# Side-chain changes in a nanobody against a TetR family regulator

A helical protein surface that mixes greasy and charged side chains poses a double problem: a binder must cover the nonpolar atoms without stranding the charges beside them. The target here was such a protein, a TetR family regulator from Lachnospiraceae, and the binder was a nanobody (VHH). All structures and binding outcomes below are computational predictions, not measurements, and only experiments could confirm them.

Target sequence: MSGFTKEIIAKTFTELLDEKPMSKITVKDIVERCGVNRNTFYYHFKDIPDVVEFILKKKWDEILEHPQDRASILECMEEMADLVRNNRKVMFNVYRSVKKDTFLFYMNEISNYIIMEYFRKNADQFDLDEGEIRILIQYYKCLFMGFLMEWLDNNLKSDFGEEMRQASRLFEKHPELHAVLNRSE

Starting nanobody: EVQLLESGGGLVQPGGSLRLSCAASGRTAFLIAMGWFRQAPGKGREFVATIYWYSGITYYGDSVKGRFTISRDNSKNTAYLQMNSLRAEDTAVYYCAAIRPISLFFDYPEKYDYWGQGTQVTVSS

Residues are numbered sequentially along each chain, without an antibody numbering scheme. Every change was made in the binder, and each trial was compared with the reference, the best design up to that point.

## 1. Y54K/P101I/I102P

Y54K/P101I/I102P was expected to reduce affinity and was not kept. In CDR2, Y54 had rested against target N112, M116, R134 and I137. In CDR3, I102 had met target E109 and Y113, while P101 only grazed Y113. The variant could not be placed reliably, although moving a proline may have reshaped CDR3.

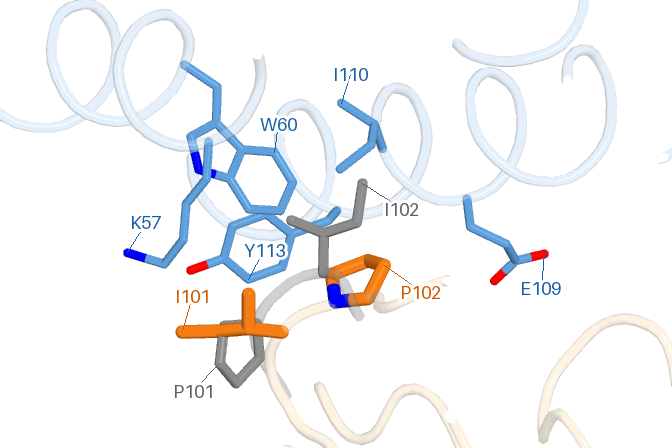
I102P and P101I near target K57, W60, E109, I110 and Y113, with old side chains gray, new ones orange and target residues blue. Dashes in these pictures mark polar contacts in a single prediction; the description keeps to bonds found in a majority of the models.

## 2. L31I/S103N/F105L

With L31I/S103N/F105L, predicted binding was essentially unchanged, and the reference stayed. L31 in CDR1 had only brushed target M116, and the binder's S103 and F105 in CDR3 had no stable partners. There was probably little to lose, though the variant's own pose was uncertain.

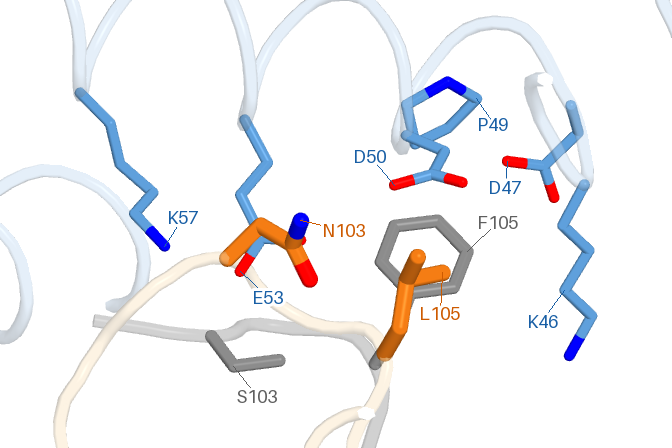
F105L and S103N, overlaid on the earlier pose, near target K46, D47, P49, D50, E53 and K57.

## 3. R27K/I102D

R27K/I102D gave a predicted loss and was discarded. R27 in CDR1 had formed a salt bridge with target E130, and lysine retained the charge with less reach. Aspartate put an acid where I102 had touched target E109. Repulsion was plausible, but no dependable pose was available to show it.

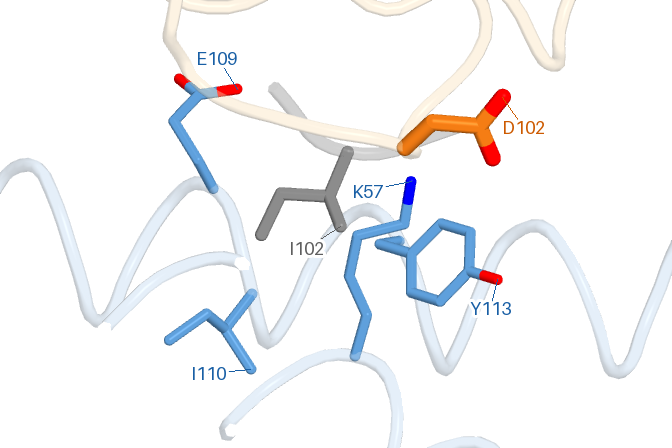
I102D, overlaid on the earlier pose, near target K57, E109, I110 and Y113.

## 4. F30N/S103W/F105M

Predicted binding was reduced by F30N/S103W/F105M, which was set aside. F30 in CDR1 had lain among target F119, R120, I133 and I137, whereas both CDR3 positions lacked steady contacts. The new pose was unresolved, but a small polar asparagine would probably cover that largely hydrophobic patch poorly.

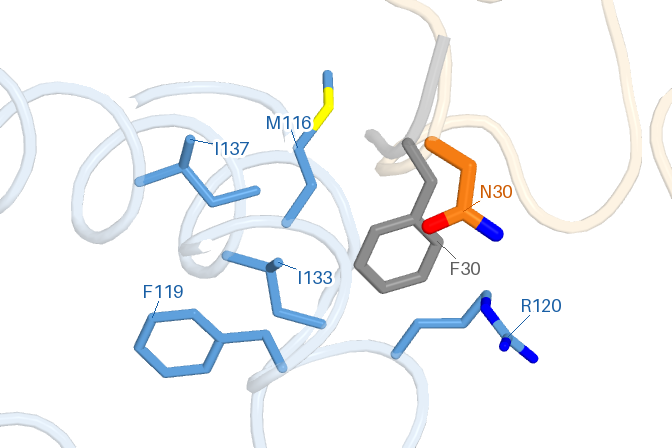
F30N, overlaid on the earlier pose, near target M116, F119, R120, I133 and I137.

## 5. T28N/A29K

T28N/A29K was expected to lower affinity and was dropped. These CDR1 residues had held target E130 through backbone hydrogen bonds, with T28 also bonding to R134 and A29 touching I133. A long, charged lysine may have fitted badly so close to the target, though the model offered no trustworthy placement.

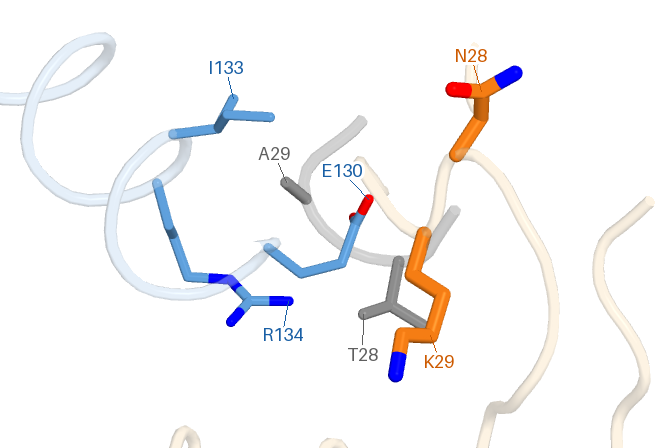
A29K and T28N, overlaid on the earlier pose, near target E130, I133 and R134.

## 6. R27Y/F105N

R27Y/F105N brought a predicted loss, leaving the starting design as the reference. Tyrosine could not reproduce the salt bridge from R27 to target E130, and the binder's F105 had no persistent contact to give up. The missing charge was a possible cause, but the binding geometry remained uncertain.

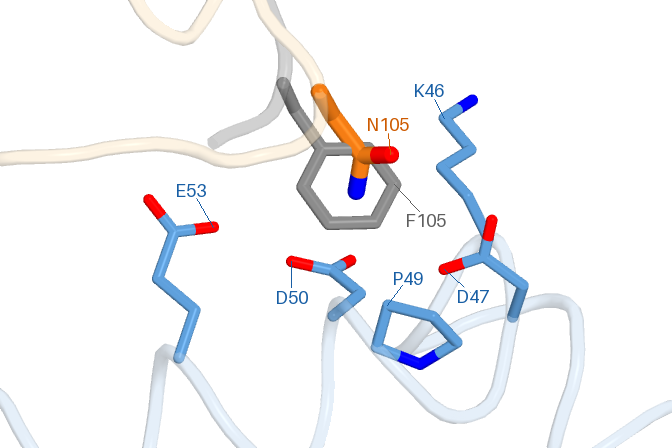
F105N near target K46, D47, P49, D50 and E53.

## 7. A29V/Y54S/L104F

A29V/Y54S/L104F produced a large predicted gain and became the reference. In CDR3, L104 had touched target F105 and Y106. F104 added E109 and I110, and its backbone hydrogen-bonded to target E53. Nearby, R100 gained a salt bridge to target E117, and I102 reached K57 and W60.

The smaller S54 retained only target N112. V29 added contact with target R134, but CDR1 lost the R27 salt bridge and the backbone hydrogen bonds of residues 28 and 29. A better-seated CDR3 may have outweighed these losses, although no single change could be credited.

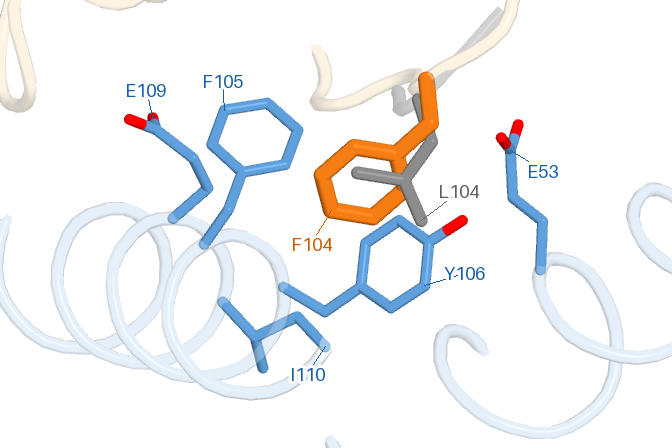
L104F with target E53, F105, Y106, E109 and I110.

## 8. P101E/I102F/S103T

Predicted binding improved with P101E/I102F/S103T, and all three CDR3 changes were carried forward. Where proline had only skimmed target Y113, E101 lay against it and formed a salt bridge with K57. F102 gave up the isoleucine's contacts with target K57, kept W60, E109, I110 and Y113, and added Y106. T103 preserved the serine's hydrogen bond to target E53.

Binder F104 moved from target F105 and E109 toward V52 and E53, and the R27 salt bridge returned. The gain plausibly came from fitting a ring among aromatic neighbours while pairing an adjacent charge.

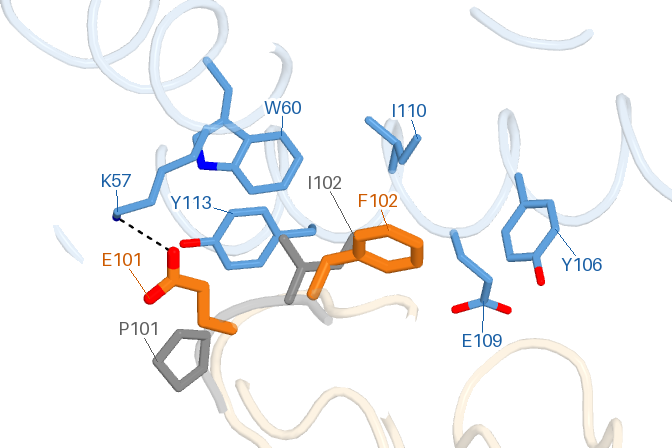
I102F and P101E with target K57, W60, Y106, E109, I110 and Y113.

## 9. Y52I/S55D/F102H

Y52I/S55D/F102H was expected to reduce affinity sharply and was rejected. In CDR2, Y52 had covered target F105 and E109, and S55 had hydrogen-bonded to E109. Aspartate would set like charges together there, while histidine would bring polarity into the mostly hydrophobic surroundings of F102. Both explanations were tentative because no reliable pose emerged.

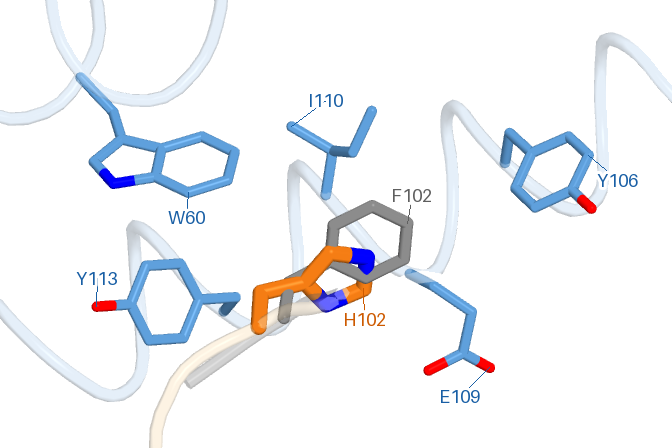
F102H, overlaid on the earlier pose, near target W60, Y106, E109, I110 and Y113.

## 10. R27K/V29L/S55Y

A large predicted loss followed R27K/V29L/S55Y, so the reference stood. R27 had paired with target E130, V29 had sat against E130, I133 and R134, and S55 had bonded to E109. Leucine and tyrosine may have crowded sites suited to smaller residues, but the variant's position could not be established.

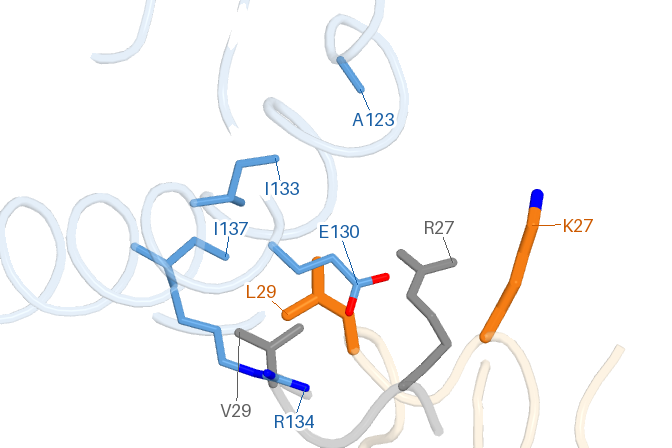
V29L and R27K near target A123, E130, I133, R134 and I137.

## 11. G26T/Y59R/K111T

Predicted binding was greatly reduced by G26T/Y59R/K111T, which was not retained. Y59 in CDR2 had leaned on target F105, which arginine scarcely reached. Threonine at 111 in CDR3 removed a salt bridge to target E53, and T26 in CDR1 lost the glycine's faint contact with E130. The binder shifted, forming a few new contacts but losing the R27 and E101 salt bridges. Peripheral residues may therefore have helped hold its orientation.

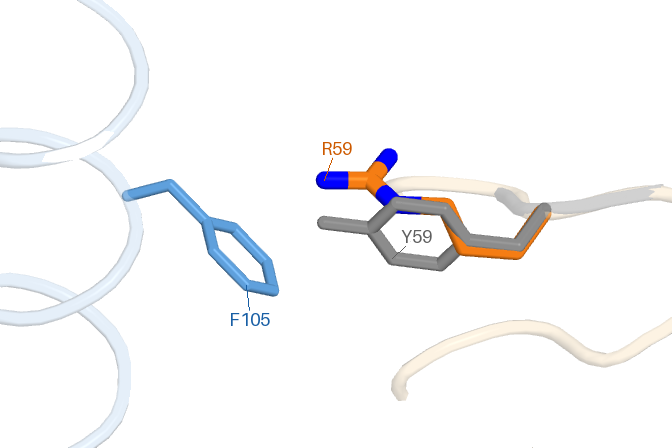
Y59R beside target F105, with the old binder overlaid on the new pose.

## 12. I32E/I57T/E101P

I32E/I57T/E101P caused a large predicted loss and was discarded. I32 in CDR1 had contacted target Y113 and M116, whereas glutamate lost both and sat near the like-charged E109. Proline at 101 forfeited the salt bridge to target K57, and F102 lost contact with W60. T57 in CDR2 still met target F105, as isoleucine had, so the two changes of charge were the likelier causes.

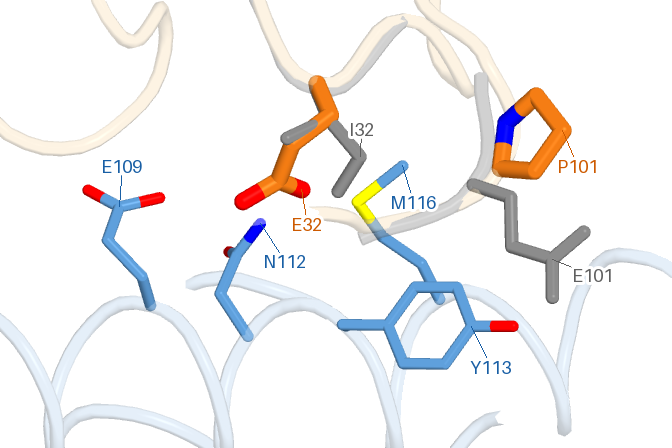
I32E and E101P near target E109, N112, Y113 and M116, with the old binder overlaid on the new pose.

## 13. V29A/F102G/T103G

V29A/F102G/T103G was expected to weaken binding greatly and was not adopted. A29 kept the valine's neighbours and recovered a backbone hydrogen bond to target E130. G102, however, retained only a trace of contact with target W60, and G103 could not bond to E53. The pose shifted and E101 lost its partners. Two glycines probably both emptied this part of the interface and loosened CDR3.

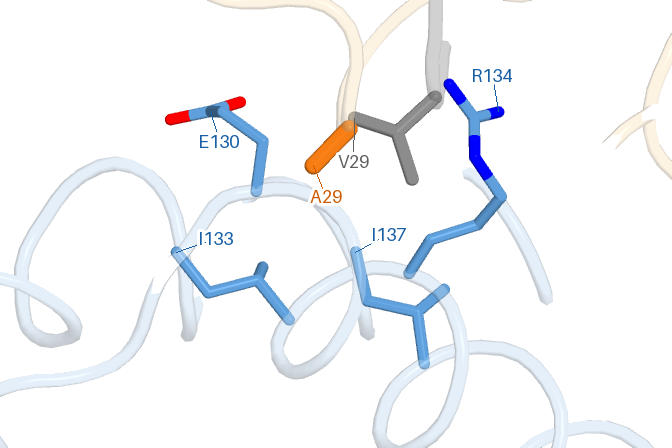
V29A with target E130, I133, R134 and I137.

## 14. V29A/I32L

V29A/I32L was expected to enhance affinity and became the reference. A29 again bonded through its backbone to target E130, and T28 regained hydrogen bonds to R134. L32 kept the isoleucine's contacts with target Y113 and M116 and added N112. Removing two β-branched side chains may have let CDR1 settle closer, though their contributions were not separated. The result also suggested that the glycines had caused the loss in trial 13.

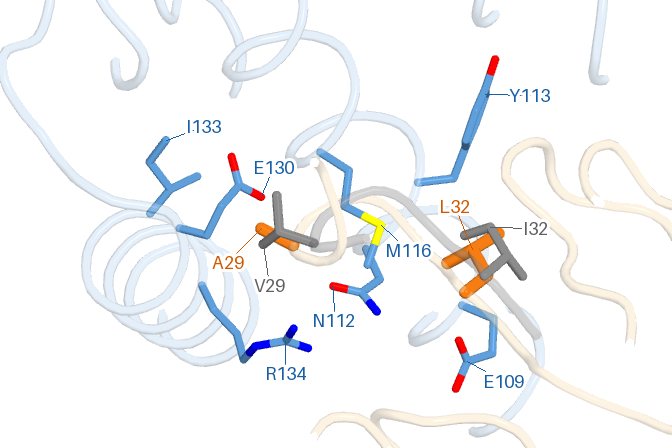
V29A and I32L with target E109, N112, Y113, M116, E130, I133 and R134.

## 15. L32I/Y52N/T103S

L32I/Y52N/T103S led to a large predicted loss and was set aside. I32 no longer reached target N112. N52 hydrogen-bonded to target E109 but lacked the tyrosine's contact with F105, while S103 kept the bond to E53. Hydrogen bonds from S54 to target K141, S55 to E109 and the T28 backbone to R134 disappeared. One new polar contact apparently could not offset the losses across CDR1 and CDR2.

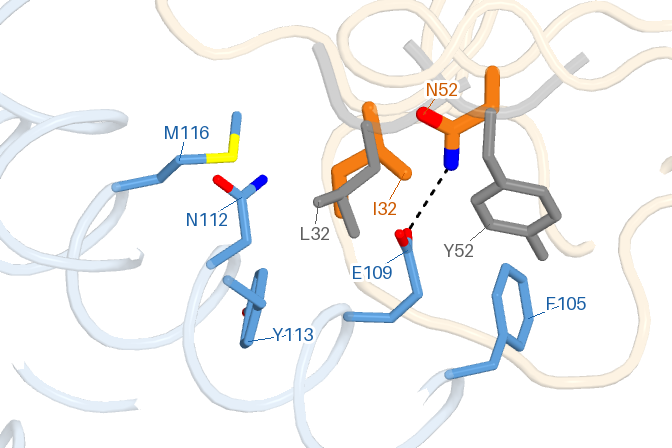
L32I and Y52N with target F105, E109, N112, Y113 and M116.

## 16. F105Y/Y108R

F105Y/Y108R left predicted binding about the same and was not carried forward. In CDR3, the binder's F105 by now lay along target K46, D47, P49, D50 and E53. Tyrosine kept all but K46 and added hydrogen bonds to D47 and the D50 backbone. R108 replaced the tyrosine's contact with target K46 with a like-charge encounter. Binder E110 gained a salt bridge to K46, while S55 lost its bond to target E109. These effects may have cancelled.

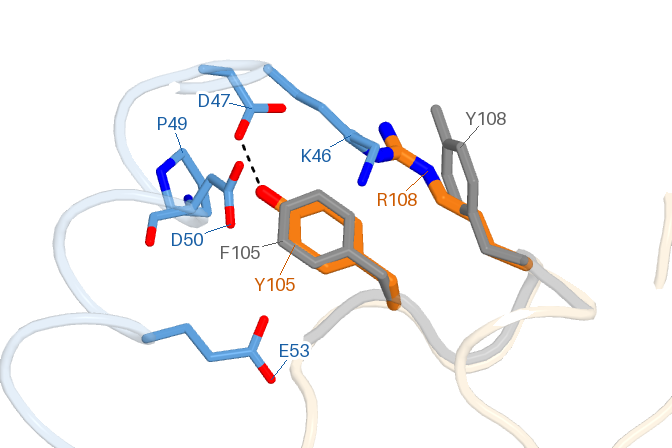
F105Y and Y108R with target K46, D47, P49, D50 and E53.

## What the target asks of a binder

The best design came from trial 14 and differed from the start by I32L/Y54S/P101E/I102F/S103T/L104F. Its predicted binding was greatly improved, and its interface was modelled with confidence.

Final nanobody: EVQLLESGGGLVQPGGSLRLSCAASGRTAFLLAMGWFRQAPGKGREFVATIYWSSGITYYGDSVKGRFTISRDNSKNTAYLQMNSLRAEDTAVYYCAAIREFTFFFDYPEKYDYWGQGTQVTVSS

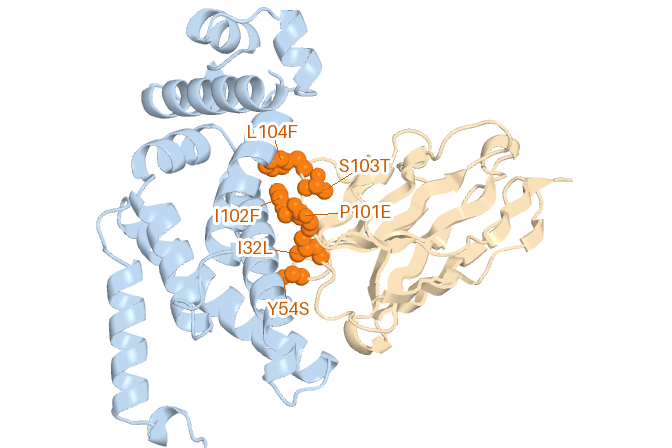
The final complex, with the target pale blue, the binder pale orange and side chains that differ from the start as orange spheres.

Although changes were always tested in groups, the predictions favored a consistent pattern. In CDR3, this meant phenylalanine at 102 against target W60, Y106, I110 and Y113, and another at 104 against P49, V52, L56 and Y106. Around them, binder E101 paired with target K57 and R100 with E117, while K111 and the T103 hydroxyl engaged E53.

In CDR1, the predictions favored R27, T28 and a small A29 along target E130 and R134, an aromatic F30 among F119, I133 and I137, and leucine at 32 against Y113 and M116. In CDR2, they favored tyrosines at 52 and 59 over target F105, with small hydroxyl side chains at 54 and 55 bonding to K141 and E109.

The features to avoid, judging by the predicted losses, were acids at binder positions 32, 55 or 102 near target E109, long side chains at 29, small or polar replacements for the rings at 30, 52 and 102, and removal of the flanking salt bridges.